# Tracing a nanobody's interface with a nuclear transport factor 2 family protein

The starting design was a nanobody of 117 residues, modelled against a nuclear transport factor 2 family protein from Alphaproteobacteria. All structures and binding outcomes here came from computation, and none was measured.

Target sequence: MRAEEYEARLRDAMLRGAVTELDELLSDDLIFTNQDGMRLSKSDDLAAHASGMLKIHTLDNCGAPEFRHLADATVVRIETEVTGSFDGQPFSGFFAYTRIWHREDERWKIIAGHCSPVTSGR

Starting nanobody: QVQLAESGGGLVQPGGSLRLSCSASGGFFLFATMGWYRQAPGKQRELVASISRGENVTTNYADSVKGRFTISRDNVEKRVYLEMNNLKPEDTAVYYCNARVFFIDYWGQGTQVTVSS

Residues are numbered sequentially along each chain, not by an antibody convention.

All three binding loops, or CDRs, reached the target. In CDR1, F31 lay against target A47, A48, S51, M53 and F86. In CDR2, S52 and R53 met the target strand residues M38 and L40, respectively. CDR3 supplied a hydrophobic run: V101 on target F86, F102 on L54 and F86, F103 on Q35, F91 and F95, and I104 on Q89. On either side of that run, R100 formed a salt bridge with target D36, and Y106 rested on target Q89 and hydrogen-bonded to it.

Each mutant was made from, and compared with, the best design up to that point, called the working design.

## N56->F

The CDR2 replacement N56->F gave a better predicted binder and became the working design. Asparagine had made no lasting contact, whereas the phenyl ring lay along target R39 and S41, probably burying exposed strand surface. Binder E55 also gained hydrogen bonds to target S41 and, through backbone, to D44, despite approaching that residue's like charge. These gains apparently outweighed the loss of the binder's R100 salt bridge and Y106 packing.

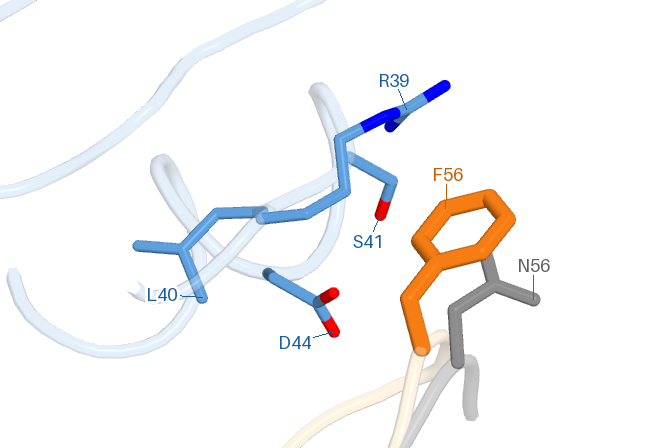
N56->F near target R39, L40, S41 and D44, with the old side chain in gray, the new one in orange and target residues in blue. In every panel, a dashed line is a polar contact in that particular model; the text counts only contacts that most of the models share.

## Y106->N

At the end of CDR3, Y106->N was predicted to be neutral and was not kept. Tyrosine had hydrogen-bonded to target Q89, which the shorter asparagine only grazed. Elsewhere, binder R100 regained its salt bridge, R53 met target M38, and F103 traded target F91 for P117. Either the hydrogen bond was worth little or these shifts compensated for it.

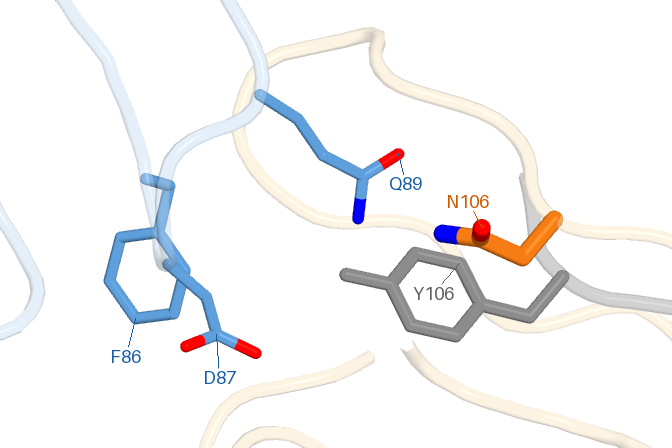
Y106->N beside target F86, D87 and Q89.

## F56->V

With F56->V in CDR2, the nanobody was predicted to bind more weakly, so phenylalanine stayed. Valine still touched target R39 but no longer reached S41, and binder E55 lost its hydrogen bonds to target S41 and D44. Hydrophobicity alone seemed insufficient here: a short, branched side chain cannot cover as much strand as a ring.

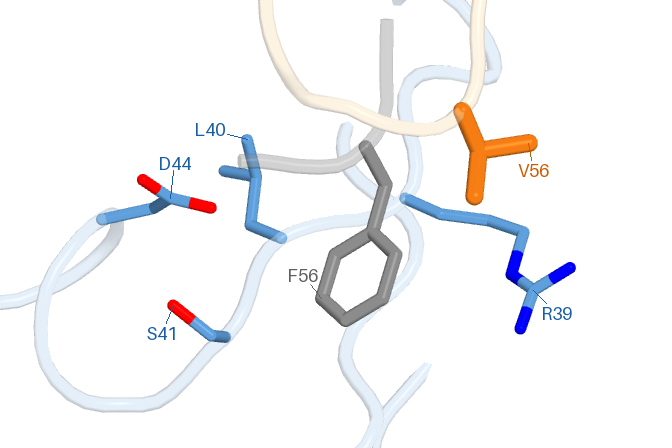
F56->V with target R39, L40, S41 and D44.

## F28->W and E55->G

Pairing F28->W in CDR1 with E55->G in CDR2 produced a much poorer predicted binder, which was discarded. Tryptophan, like phenylalanine, only brushed target M53 and F86, adding a faint touch on D87. Glycine gave up both of glutamate's hydrogen bonds, to target S41 and D44, while binder R53 picked up target L40. The lost bonds were a plausible cause, but this mutant could not separate the replacements.

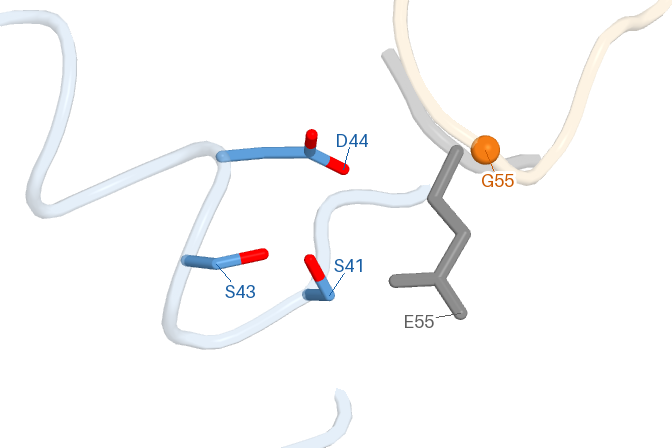
E55->G near target S41, S43 and D44.

## F31->E, S52->D and I104->L

The combination of F31->E, S52->D and I104->L, one in each loop, was predicted to be strongly deleterious and was dropped. The mutant could not be placed reliably on the target, so its contacts were unknown. Previously, F31 had covered the target patch from A47 to M53 along with F86, S52 had met M38, and I104 had touched F86 and Q89. Putting carboxylates against largely nonpolar surfaces may have been costly, since charged groups resist leaving water.

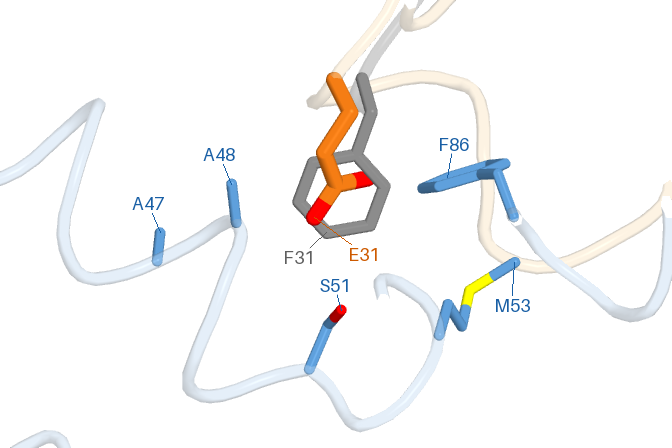
F31->E with target A47, A48, S51, M53 and F86.

## G54->Y

G54->Y in CDR2 was a poorer predicted binder and was set aside. Tyrosine pressed against target D44, which glycine had only skimmed, and binder R100 recovered its salt bridge. However, binder R53 lost a hydrogen bond to the backbone of target D44. The loop may have needed glycine's small size or backbone freedom to sit close to this helix.

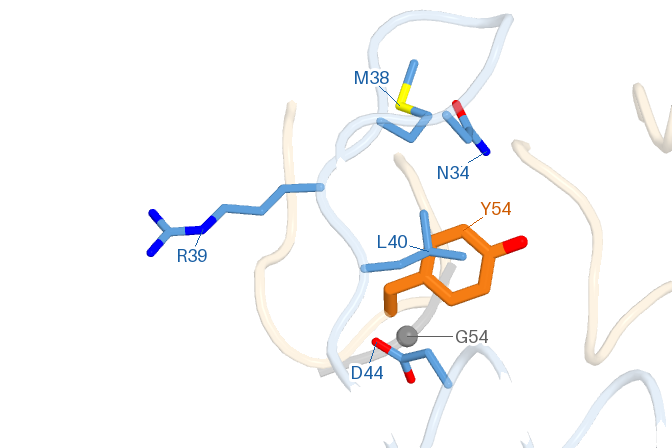
G54->Y near target N34, M38, R39, L40 and D44.

## G27->N

In CDR1, G27->N was predicted to be beneficial and joined the working design. Glycine had hardly reached target M53, while asparagine settled against it, with no other contacts changing. A modest side chain probably filled open space beside this loop methionine, which binder F31 also touched.

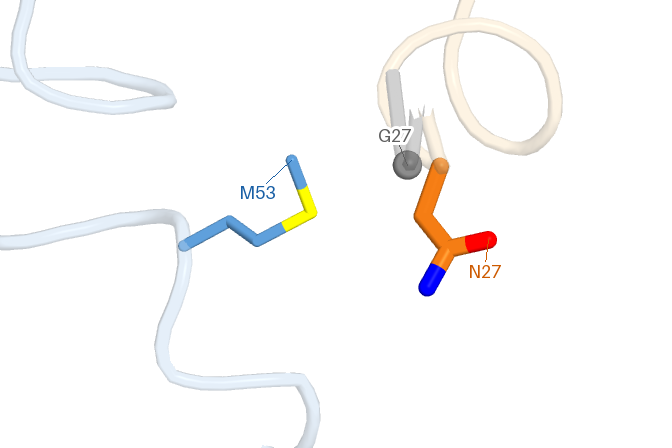
G27->N next to target M53.

## F102->W

The CDR3 replacement F102->W left predicted binding about the same and was not adopted. Tryptophan preserved phenylalanine's contacts with target L54, F86 and F91 and extended to Q35. This hydrophobic site evidently had room for a larger ring, although the extra contact brought no clear benefit.

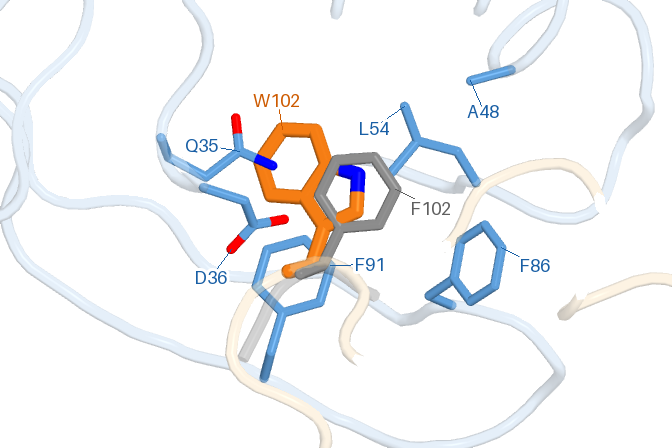
F102->W among target Q35, D36, A48, L54, F86 and F91.

## F28->Y, F56->W and V101->A

A mutant carrying F28->Y, F56->W and V101->A was predicted to bind more weakly and was not retained. In CDR1, tyrosine turned a glancing contact with target F86 into a fuller one. In CDR2, tryptophan added target L40 to R39 and S41, and in CDR3, alanine still touched target F86 as valine had. The contacts did not explain the decline, and no single replacement could be blamed.

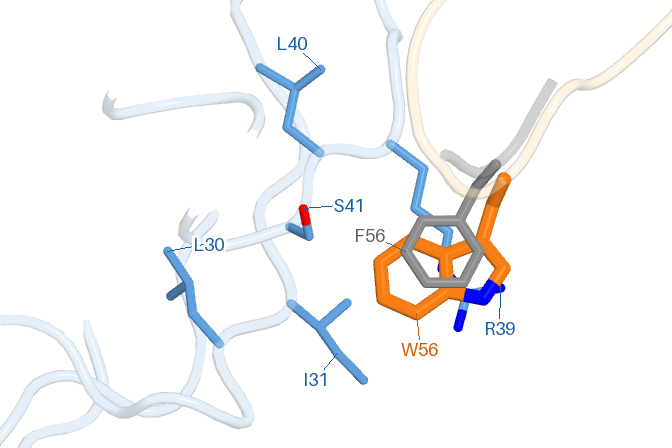
F56->W with target L30, I31, R39, L40 and S41.

## F56->G, F103->M and I104->R

Together, F56->G, F103->M and I104->R made a far poorer predicted binder, leaving the working design unchanged. No trustworthy binding arrangement emerged. The original residues had all provided packing: F56 in CDR2 against target R39 and S41, and in CDR3, F103 against Q35 and F95, and I104 against F86 and Q89. Removing the ring at 56 probably hurt, given the valine result, and a charge near target F86 may have added to the damage.

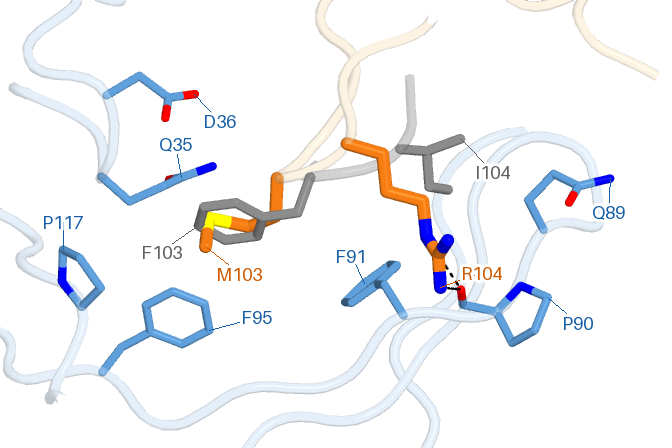
F103->M and I104->R near target Q35, D36, Q89, P90, F91, F95 and P117.

## E55->G and F103->M

E55->G in CDR2 with F103->M in CDR3 was predicted to be deleterious, and the pair was rejected. Glycine lost glutamate's packing and hydrogen bond at target S41, as well as the backbone bond to D44, which binder R53 now leaned against. Methionine kept phenylalanine's contact with target F95 and exchanged Q35 for a backbone hydrogen bond to D36. Position 55 lost more, making it the likelier cause.

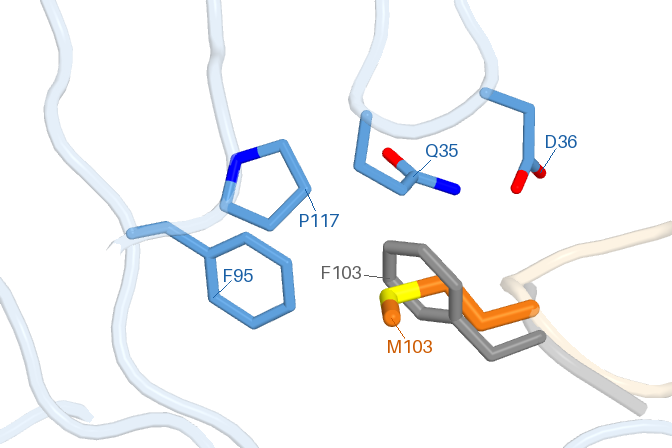
F103->M beside target Q35, D36, F95 and P117.

## F31->G, R53->W and Y106->W

With F31->G, R53->W and Y106->W, one per loop, the nanobody was predicted to bind much more weakly, and none was carried forward. Glycine abandoned everything F31 had covered: target A47, A48, S51, M53 and F86. Tryptophan at 53 lay on target L40, replacing arginine's M38 contact and its hydrogen bond to the D44 backbone. Tryptophan at 106 rested on target Q89, whereas tyrosine had by then been bonding to D87, which binder F28 now touched. Vacating the F31 patch was the most conspicuous loss, though it was not tested alone.

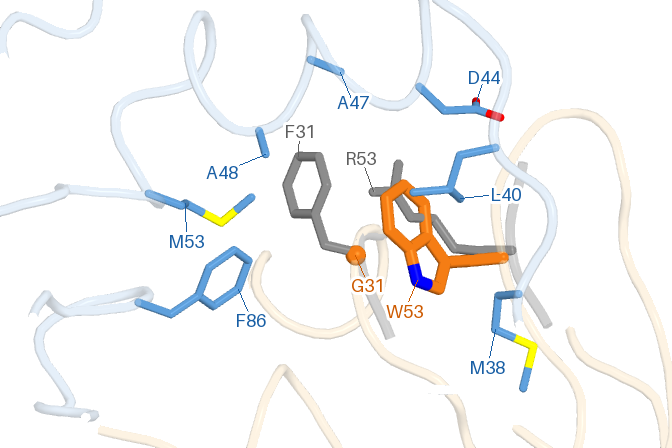
F31->G and R53->W with target M38, L40, D44, A47, A48, M53 and F86.

## T33->A, F102->W and F103->M

Combining T33->A, F102->W and F103->M yielded a better predicted binder, and all three entered the working design. In CDR1, alanine sat against target M38, which threonine had only grazed. In CDR3, tryptophan again added target Q35 to L54, F86 and F91, while methionine kept Q35 and F95 and reached P117. Both CDR3 residues made backbone hydrogen bonds to target D36. Binder I104 gained target F91, and Y106 lost its bond to target D87.

Since F102->W alone had been neutral, the gain probably involved the other replacements or their interplay. A flexible methionine might, for example, have let the loop settle around the larger ring.

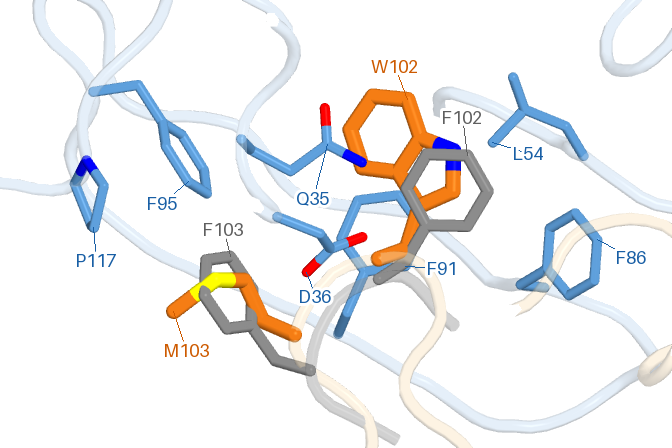
F102->W and F103->M among target Q35, D36, L54, F86, F91, F95 and P117.

## R53->I and T58->E

The CDR2 pair R53->I and T58->E was predicted to bind more tightly and became the working design. Isoleucine gave up arginine's hydrogen bond to the backbone of target D44 but spanned both M38 and L40, a natural match for a compact hydrophobic side chain. Neither residue at 58 held a contact with the target.

Elsewhere, binder F28 settled on target F86, F56 reached target L40, and W102 shifted from target F86 to V82. Binder E55 lost its hydrogen bond to target S41 but also moved its charge away from D44. Isoleucine offered the more direct explanation, although an indirect effect of E58 remained possible.

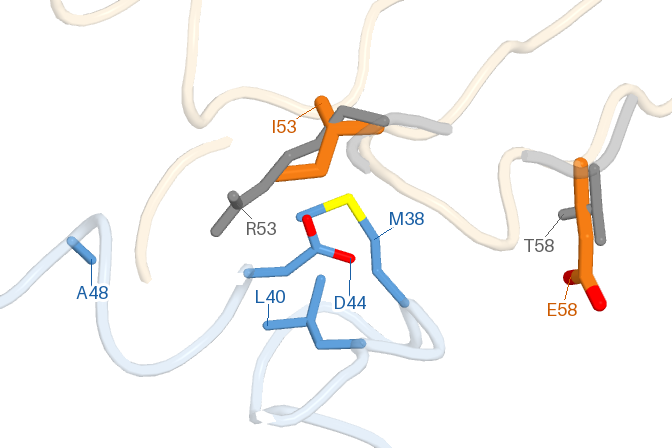
R53->I and T58->E, with target M38, L40, D44 and A48.

## E55->G

On its own, E55->G in CDR2 was predicted to be strongly deleterious, so glutamate remained. The backbone hydrogen bond to target D44 survived, and only the packing against S41 disappeared. That seemed too little to explain so large a decline; glycine may also have made the loop too flexible. The result strengthened the suspicion that this replacement had harmed both earlier mutants containing it.

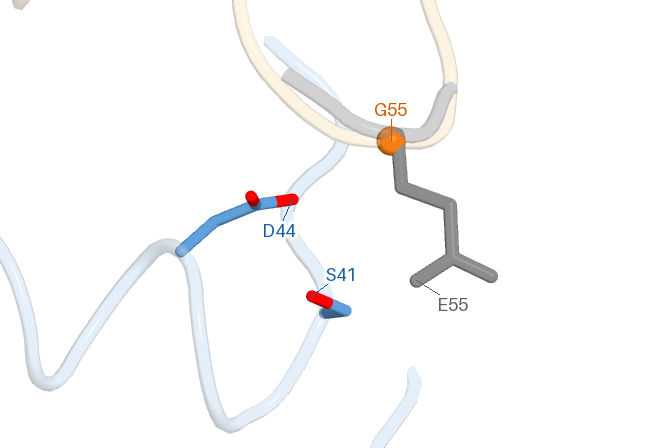
E55->G beside target S41 and D44.

## F28->L

F28->L in CDR1 was neither a better nor a poorer predicted binder, and phenylalanine was retained. Leucine maintained the contact with target F86 and added D87, while binder R100 slipped off target D36. An aliphatic side chain apparently served as well as a ring here.

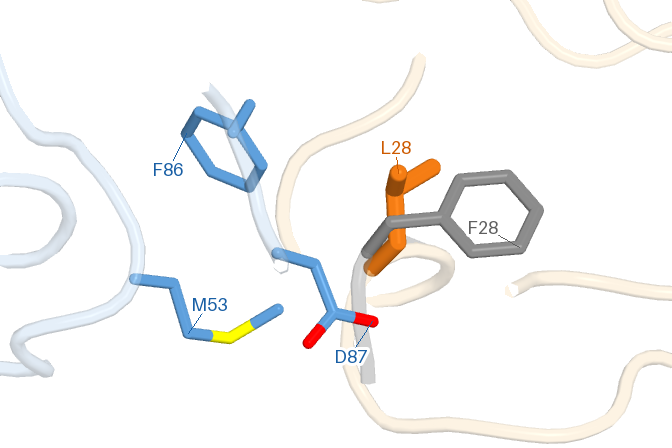
F28->L near target M53, F86 and D87.

## Y106->S

The CDR3 replacement Y106->S was predicted to be neutral and was not taken up. Both tyrosine and serine made only slight contact with target Q89. Together with the asparagine result, this suggested that the tyrosine contributed little.

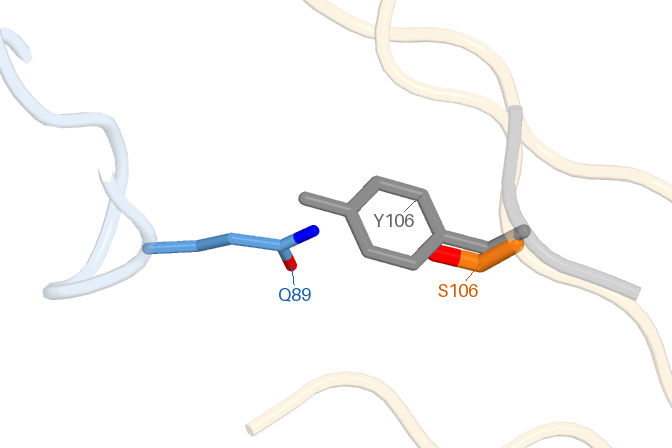
Y106->S next to target Q89.

## The final design

The best design overall carried G27->N, T33->A, R53->I, N56->F, T58->E, F102->W and F103->M. It was a far better predicted binder than the starting nanobody, with a confidently modelled interface.

Final nanobody: QVQLAESGGGLVQPGGSLRLSCSASGNFFLFAAMGWYRQAPGKQRELVASISIGEFVETNYADSVKGRFTISRDNVEKRVYLEMNNLKPEDTAVYYCNARVWMIDYWGQGTQVTVSS

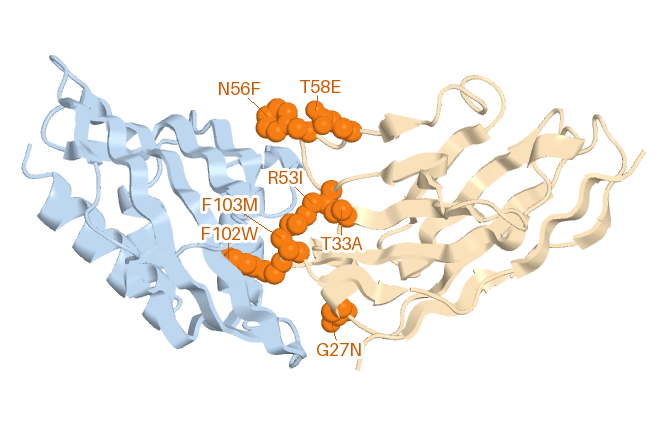
The whole final complex, with the target in pale blue, the binder in pale orange and side chains that differ from the start as orange spheres.

## What this target wants from a binder

The predictions favored nonpolar coverage of three areas. Along the target strand from M38 to S41, they favored an aromatic ring at binder position 56, the best-supported choice, with compact hydrophobic residues at 53 and 33. Over target A47, A48, S51, M53 and F86, the model consistently placed binder F31, with the modest side chain of N27 helping at M53. Around target L54, V82, F91, F95 and P117, the preferred arrangement was a large aromatic at binder 102 beside methionine at 103, both making backbone hydrogen bonds to target D36. The evidence for positions 31, 33, 53 and 103 came only from combined replacements.

In CDR2, the predictions also favored keeping G54 and E55 near target D44. They disfavored tyrosine at 54, valine at 56 and especially glycine at 55. Mutants that removed the F31 ring or added charge at 52 or 104 also fared badly, though always alongside other changes. Binder position 28 tolerated leucine, position 106 tolerated small polar residues, and the R100 salt bridge appeared dispensable.